Q: The target is the small nuclear ribonucleoprotein Prp3 C-terminal domain-containing protein from Chrysomeloidea.

Target sequence: MCILCISWLQENAKKYIKLEEKPKQKEIKEEEYVRYWIYSHHIYSKPKRQEVVHLANELDITGFCMPGKPGIICIEGSSDSCTEWWQTIKSMNWKQIFIKVIERDGQKNGNSFRKFGKLQETVFQNRGPKFNHMDMGEFLKYLEKHEVGYVFKDLFGVEPKSEEK

Starting minibinder: SLIERLEERLKAYKRAFYITRWKLRVIQRRNNGEGDDDDDDDPPPDLTEAEAKAMLAMLAVIIRELEIILAILSA

Co-folded model of the target and the binder:
């Protein structure tokens, strides 16, 4: 069935292309870059962590994933890529996950808007006890190294109900 | 428009592909004795490994065909 549906679309797509569009020179220009700061009750599942990273790399998204409790994910990239990543990732079963902070590249700096490299897991656990204890001091140092230390207060002190819904 | 509808469907099929890929990983870990649902809130749907692989193969075909159609329409 799905194969037949796709074949029909290939065969008939040009018949429906009339819905025209005039590409006024109204610029739509290059990509708008964004950075999402995502807060999760916890991130432990290895399959979910693999998808978080793999999908981000497939979509040319930079950032990091901090597993543990709480879990924090930062993604940055084009608005379209970050939206697709988020819609997919939030559909996986999470106890609680939401976008807590959104940053937009209003000055169109492009790649220089990014603060991180290729998305990978970064862990800030204490070395002593065997708990999933986040070392907040090491996390803050990491954020400061990447010139985003300002967000720490927003991640842990400000209510997250802004626009992710 | 037709293009916008096809783009929306393509996004939906891609999401289904990525979710099924994630479910397959969960199934395979469970089959290896490593699964643990408590970390993920809800158990995955009832899919066998064979069913998940078949869905991925079907979704890959659909996604490829839609990408070709959209490339033709956008040229």
């Amino acid at each position: 069935m799905c194969i037949l549906c796709i074949s029909w679309l290939q065969e008939n797509a040009k018949k429906y292309i009339k819905l025209e569009e005039k590409p006024k020179q109204k610029e739509i220009k290059e990509e708008e870059y964004v950075r999402y700061w995502i807060y999760s009750h916890h991130i432990y599942s290895k399959p979910k962590r693999q998808e978080v990273v793999h999908l981000a790399n497939e979509l040319d998204i930079t950032g990091f994933c901090m597993p543990g409790k709480p879990g924090i994910i930062c993604i940055e990239g084009s608005s379209d890529s970050c939206t697709e990543w988020w819609q997919t990732i939030k559909s996986m079963n999470w106890k609680q996950i939401f976008i807590k902070v959104i940053e937009r590249d209003g000055q169109k700096n492009g790649n220089s808007f990014r603060k991180f490299g290729k998305l990978q897991e970064t862990v800030f656990q204490n070395r002593g006890p065997k708990f999933n204890h986040m070392d907040m001091g090491e996390f803050l140092k990491y954020l400061e190294k990447h010139e985003v230390g300002y967000v720490f207060k927003d991640l842990f002190g400000v209510e997250p109900k802004s626009e992710e819904k | 428009s037709l293009i916008e509808r096809l783009e929306e469907r393509l996004k939906a099929y891609k999401r289904a592909f990525y979710i099924t890929r994630w479910k397959l990983r969960v199934i395979q870990r469970r089959n290896n004795g490593e699964g643990d649902d408590d970390d993920d809130d809800d158990p995955p749907p009832d899919l066998t490994e064979a069913e998940a692989k078949a869905m991925l193969a079907m979704l890959a075909v659909i996604i490829r065909e839609l990408e070709i159609i959209l490339a033709i329409l956008s040229a």

A: Every structure and outcome here is a computed prediction, untested by experiment.

Q: What happens on swapping the binder's tyrosine 18 to serine and arginine 25 to tyrosine, both in its first helix?

A: The variant ranks far worse than the starting design. Tyr18 rests against the target's Leu55 and Thr88, whereas the small serine has no steady partner. Arg25 forms a salt bridge with target Glu51, hydrogen-bonds to His54 and touches Pro47 and Gln50; tyrosine keeps only Pro47. The binder shifts, and its Arg21 loses salt bridges to target Glu51 and Glu58. Either swap could be responsible.

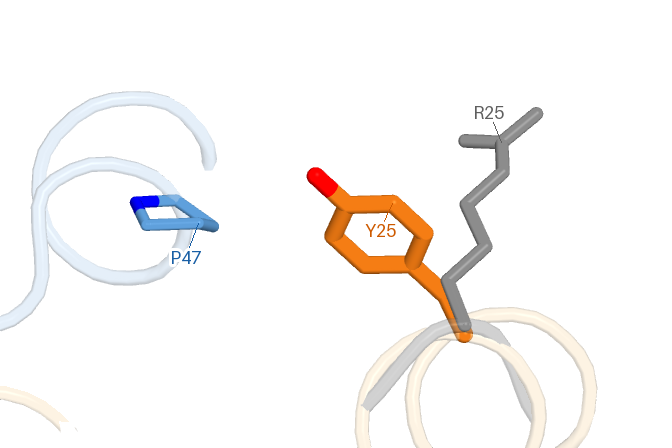
Arginine 25 to tyrosine beside target Pro47, with the old side chain gray, the new one orange and the target blue. Each close-up shows one of several predicted models, with close polar atoms joined by dashes; the text follows the consensus of the predictions, so the two can differ.

Q: What about serine 1 to tyrosine, at the binder's tip?

A: It ranks worse. Neither residue holds a contact with the target, so there is no local explanation, though the binder moves and its Ile69 leaves target Leu9.

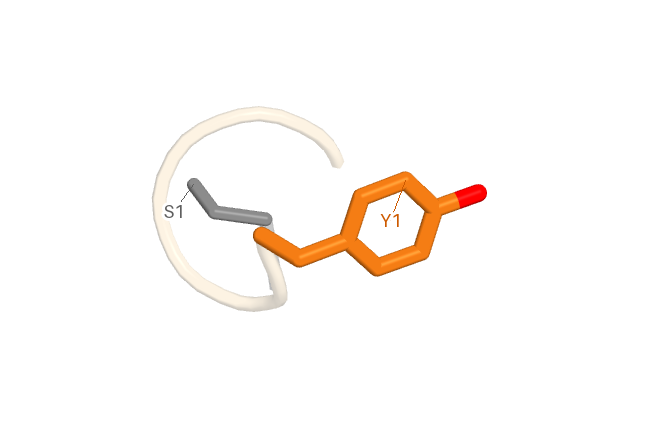
Serine 1 to tyrosine, with no target residue near enough to draw.

Q: And arginine 15 to aspartate, in the first helix?

A: That ranks far worse. Arg15 pairs with the target's Glu84 and lies against Gln87, while the aspartate variant cannot be placed reliably on the target. A short, negative side chain would plausibly both lose the salt bridge and repel Glu84.

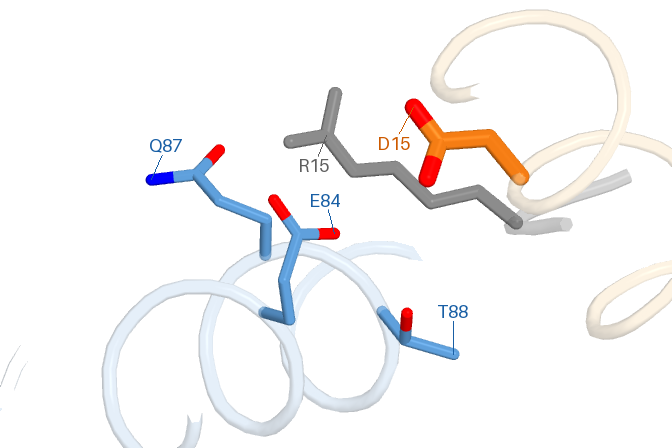
Arginine 15 to aspartate, overlaid on the earlier pose beside target Glu84, Gln87 and Thr88.

Q: How does leucine 73 to valine fare, in the second helix?

A: The ranking hardly changes, so the starting design stays. Leu73 sits against the target's Ala13 and Ile17, and the shorter valine gives that up. This hydrophobic patch seems to contribute little.

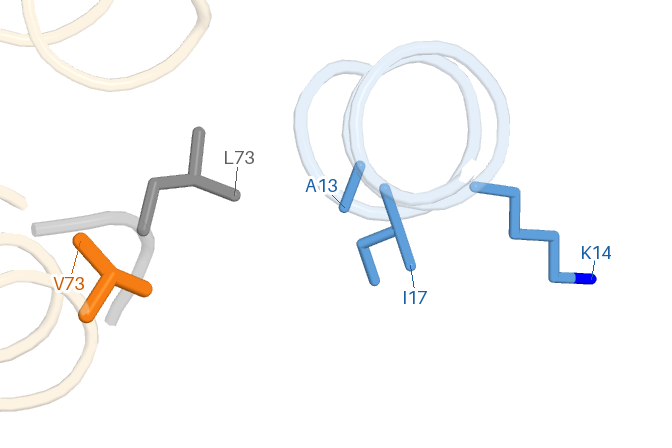
Leucine 73 to valine, with target Ala13, Lys14 and Ile17.

Q: What comes of arginine 21 to glutamine together with arginine 29 to glutamine, in the first helix?

A: This variant ranks far worse. Arg21 bridges to the target's Glu51 and Glu58, while Arg29 leans on Pro47 and the similarly charged Lys46. With the glutamines, no dependable binding position emerges. Removing a positive charge opposite the glutamates is a plausible cause, but the swaps cannot be judged separately.

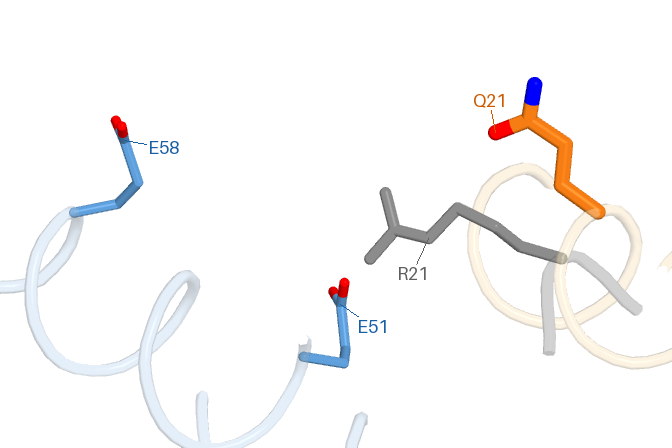
Arginine 21 to glutamine, with target Glu51 and Glu58.

Q: How about aspartate 41 to leucine, in the loop between the helices, with isoleucine 72 to valine in the second helix?

A: They rank about the same as the starting design, and neither is kept. Asp41 only grazes the target's His42, Asn93 and Lys95; Leu41 makes a backbone hydrogen bond to Asn93 and settles against Lys95. At position 72, valine loses a faint touch on target Lys14. The effects may be small, or they may cancel.

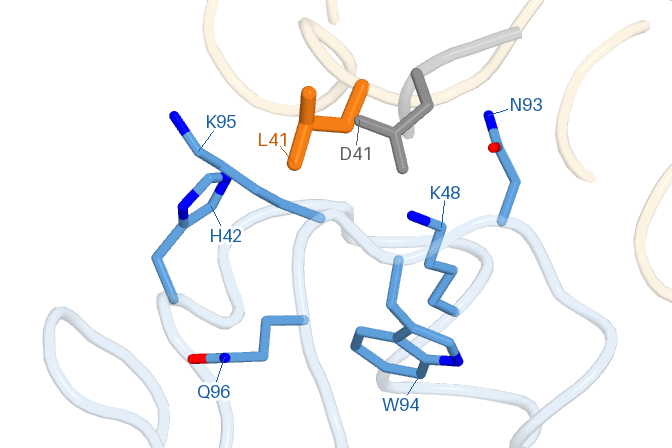
Aspartate 41 to leucine, with target residues including His42, Asn93, Trp94 and Lys95.

Q: What does valine 26 to isoleucine do, in the first helix?

A: It ranks better and becomes the best design so far. Both side chains meet the target's Pro47, and the binder shifts. Isoleucine's extra carbon may fit more snugly against the nonpolar proline ring, although it gains no new partner.

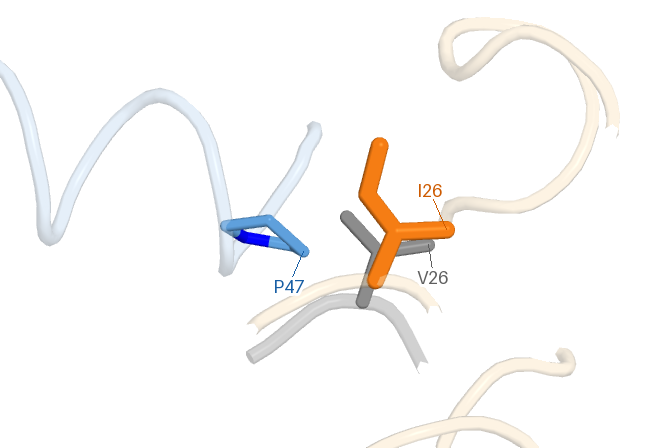
Valine 26 to isoleucine, beside target Pro47.

Q: With Ile26 in place, what about tyrosine 18 to serine alone?

A: The result ranks far worse. Serine loses the ring's contacts with target Leu55 and Thr88. The binder repositions, picking up contacts with target Ser91, Asn93 and Lys95, but its Arg21 parts from His54 and Glu58. This isolates position 18 and suggests that the aromatic ring helps seat the helix.

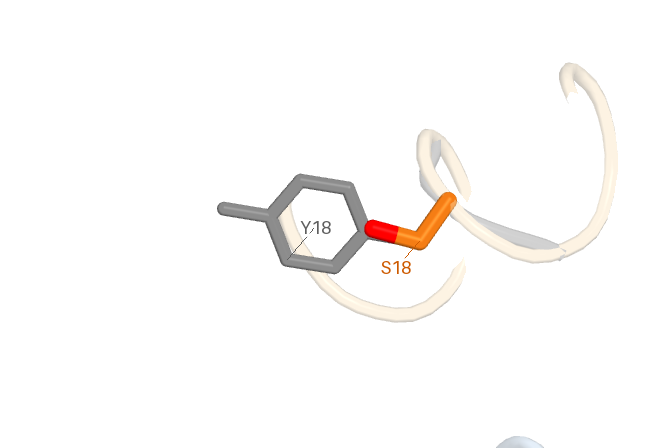
Tyrosine 18 to serine, with no target residue close enough to show.

Q: And aspartate 36 to glycine, in the loop?

A: This one ranks better, so Gly36 joins Ile26 in the best design so far. Neither aspartate nor glycine has a lasting target contact here, but the pose changes and binder Asp41 comes to rest on target His42. The benefit is probably indirect: more flexibility, or less crowding of negative charge, may help the aspartate-rich loop settle.

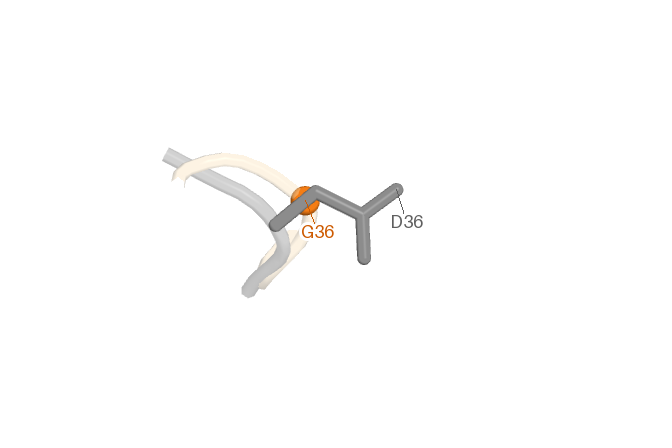
Aspartate 36 to glycine, with no target residue within drawing range.

Q: Does lysine 14 to arginine, in the first helix, make a difference?

A: It ranks about level and is not carried forward. The binder shifts, but the swap preserves the positive charge and neither side chain engages the target steadily.

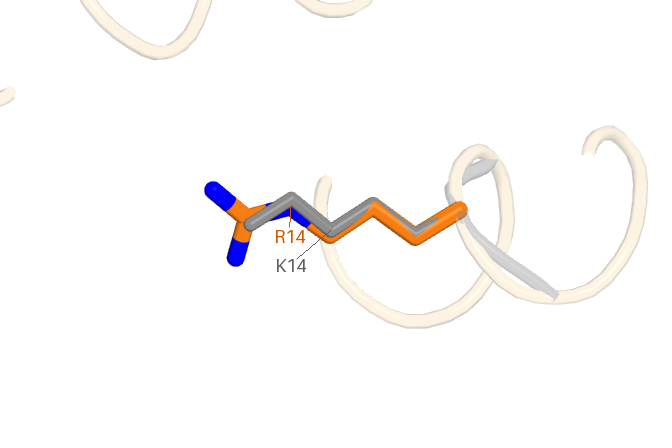
Lysine 14 to arginine, with no target residue near enough to appear.

Q: What about methionine 55 to glycine, in the second helix?

A: The ranking is much the same, and Met55 stays. Methionine brushes the target's Leu9, while glycine brushes Trp8 and Tyr16. In the shifted pose, binder Tyr13 reaches target Ile17, and binder Leu47 and Glu51 meet target Lys15. These added contacts bring no net gain, perhaps because glycine also tends to destabilize a helix.

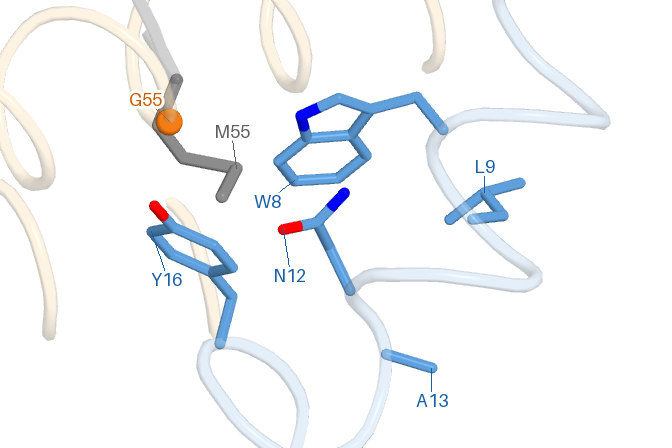
Methionine 55 to glycine, with target Trp8, Leu9, Asn12, Ala13 and Tyr16.

Q: How do lysine 23 to alanine, in the first helix, and aspartate 42 to serine, in the loop, do together?

A: Together they rank far worse. Position 23 has no stable target partner before or after. Binder Asp42, however, hydrogen-bonds to target Ser45, and serine merely skims Asn93. As the binder moves, its Asp41 also loses a hydrogen bond to target His42. That points toward the loop swap, though this pair cannot separate the causes.

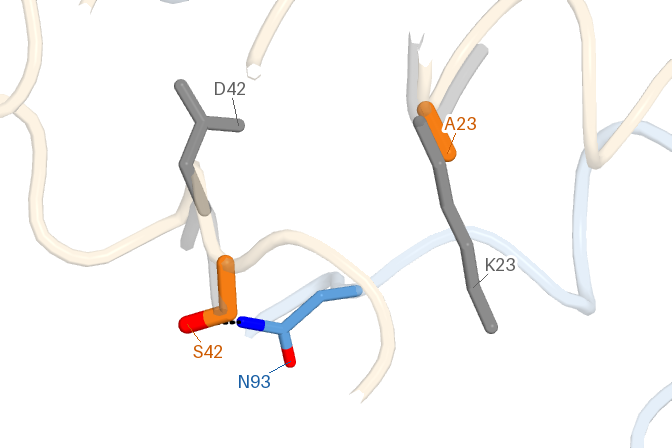
Aspartate 42 to serine and lysine 23 to alanine, with target Asn93.

Q: What of tyrosine 18 to lysine combined with aspartate 41 to isoleucine?

A: The combination ranks far worse. Lysine makes only glancing contact with target Leu55 and Thr88, where tyrosine sits firmly. Ile41 lies against target His42 and Tyr44 but lacks the aspartate's hydrogen bond to His42 and its backbone bonds to Lys48 and Asn93. Binder Arg21 also loses its salt bridges. The result fits a need for the ring at 18, although the loop swap may share the blame.

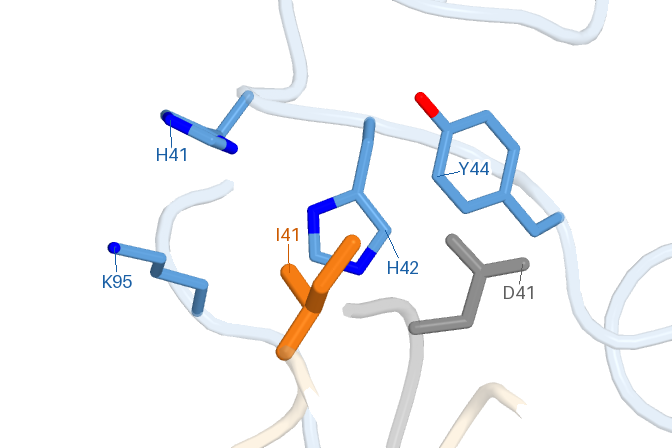
Aspartate 41 to isoleucine, with target His41, His42, Tyr44 and Lys95.

Q: And arginine 25 to lysine?

A: It ranks worse, despite keeping the charge. Arg25 lies along the target's Pro47 and Gln50, bridges to Glu51 and hydrogen-bonds to His54, whereas lysine scarcely reaches Glu51. The pose shifts, taking binder Tyr18 off target Leu55 and breaking the Arg21 bridge to target Glu51. Arginine's broad, flat tip probably serves several neighbors in a way that lysine's amine cannot.

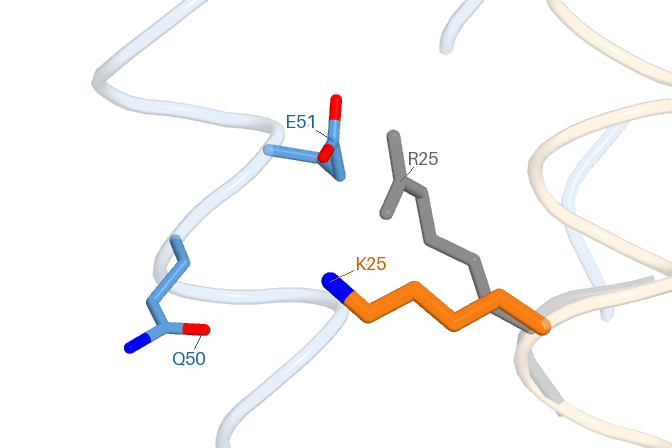
Arginine 25 to lysine, with target Gln50 and Glu51.

Q: How does tyrosine 13 to tryptophan turn out, in the first helix?

A: There is no real change in rank, so Tyr13 remains. The binder shifts, but neither ring has a consistent target partner, and the extra bulk seems to go unused.

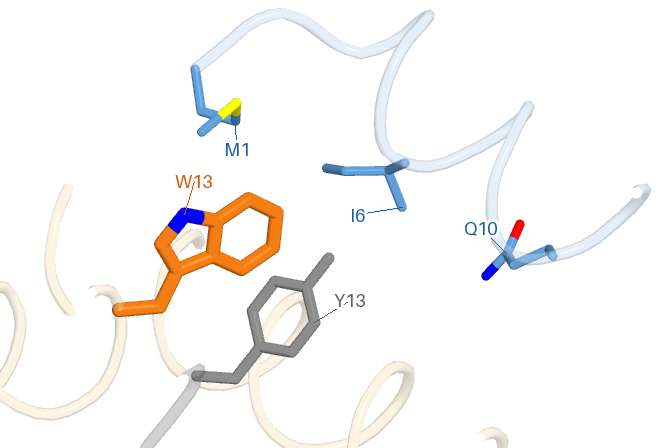
Tyrosine 13 to tryptophan, with target Met1, Ile6 and Gln10.

Q: What happens with aspartate 42 to glutamine?

A: The variant ranks far worse. The hydrogen bond to target Ser45 gives way to a light touch on Asn93. The loop finds other partners, including a salt bridge from binder Asp40 to target Lys48, while binder Asp41 leaves target His42. Position 42 therefore matters on its own. Since serine also loses the Ser45 bond, a short, negatively charged side chain seems to suit this spot.

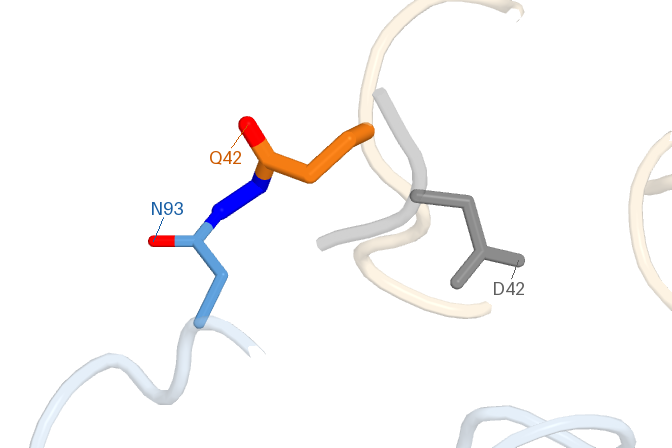
Aspartate 42 to glutamine, beside target Asn93.

Q: What about isoleucine 19 to valine, in the first helix?

A: That ranks worse. In the best design so far, Ile19 presses on target Thr88; valine only just touches Ser91, and binder Lys11 comes away from target Glu84. The smaller side chain likely leaves the helices less closely fitted.

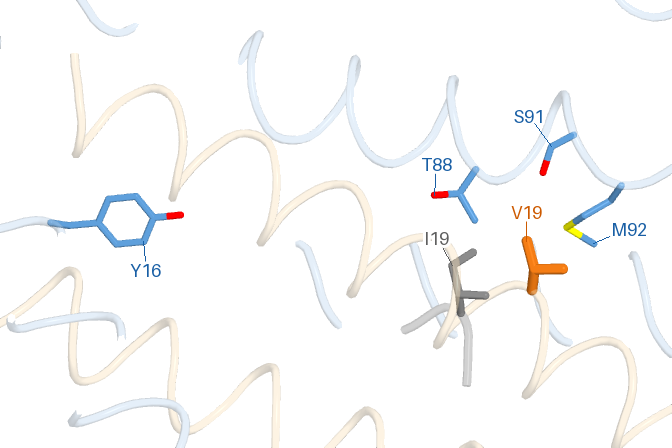
Isoleucine 19 to valine, with target Tyr16, Thr88, Ser91 and Met92.

Q: And lysine 14 to arginine together with aspartate 41 to leucine?

A: This pair ranks better, and both swaps are kept. Arg14 lightly touches target Glu84, where lysine has no steady contact. Leu41 gives up the aspartate's links to target His42 and Lys48, keeps the backbone hydrogen bond to Asn93 and nestles against Trp94 and Lys95, whose ring and long carbon chain suit a nonpolar neighbor. Binder Asp39 and Asp40 now make backbone hydrogen bonds to target His42 and Lys48, respectively.

The contacts suggest a better-seated loop, but leucine cannot take sole credit. Arg14 alone leaves the ranking level, as does Leu41 with Val72 in the starting design, so the gain may depend on the pairing or on Ile26 and Gly36.

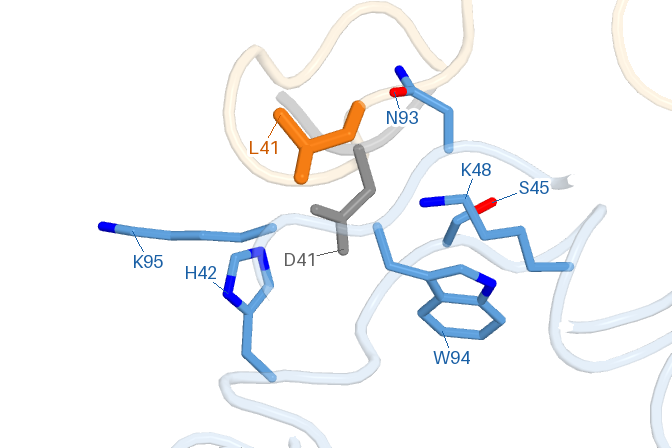
Aspartate 41 to leucine, with target His42, Ser45, Lys48, Asn93, Trp94 and Lys95.

Q: Which design is best overall?

A: It is the one combining lysine 14 to arginine, valine 26 to isoleucine, aspartate 36 to glycine and aspartate 41 to leucine. It ranks far better than the start, and its interface is predicted with confidence.

Final sequence: SLIERLEERLKAYRRAFYITRWKLRIIQRRNNGEGGDDDDLDPPPDLTEAEAKAMLAMLAVIIRELEIILAILSA

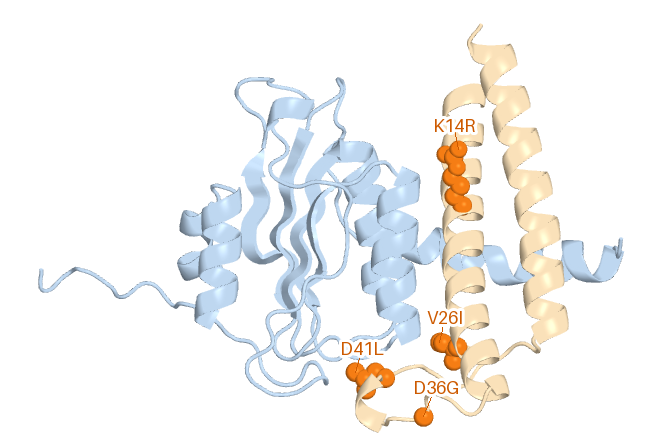
The whole final complex, with the target pale blue, the binder pale orange and side chains that differ from the start as orange spheres.

Q: What does this target want from a binder?

A: The predictions favor an interface carried by the binder's first helix and the loop after it. Along the helix, they favor arginines facing the target's glutamates: Arg15 at Glu84, Arg21 at Glu51 and Glu58, and Arg25 at Glu51 and nearby His54. Among these sit large nonpolar or aromatic side chains, with Tyr18 on target Leu55 and Thr88, Ile26 on Pro47, and isoleucine preferred over valine at 19. Binder Trp22 covers target Pro47, Lys48 and Met92, though no variant tests it.

In the loop, they favor glycine at 36, aspartate at 42 for target Ser45 and, alongside the other retained swaps, leucine at 41 against target Trp94 and Lys95.

They disfavor reversing the charge at 15, removing the ring at 18, neutralizing 21 and 29 together, replacing Asp42 with a neutral polar residue, and even substituting lysine at 25. Tyrosine at 1 also ranks worse, for unclear reasons, while the swaps at 13 and in the second helix offer no clear gain.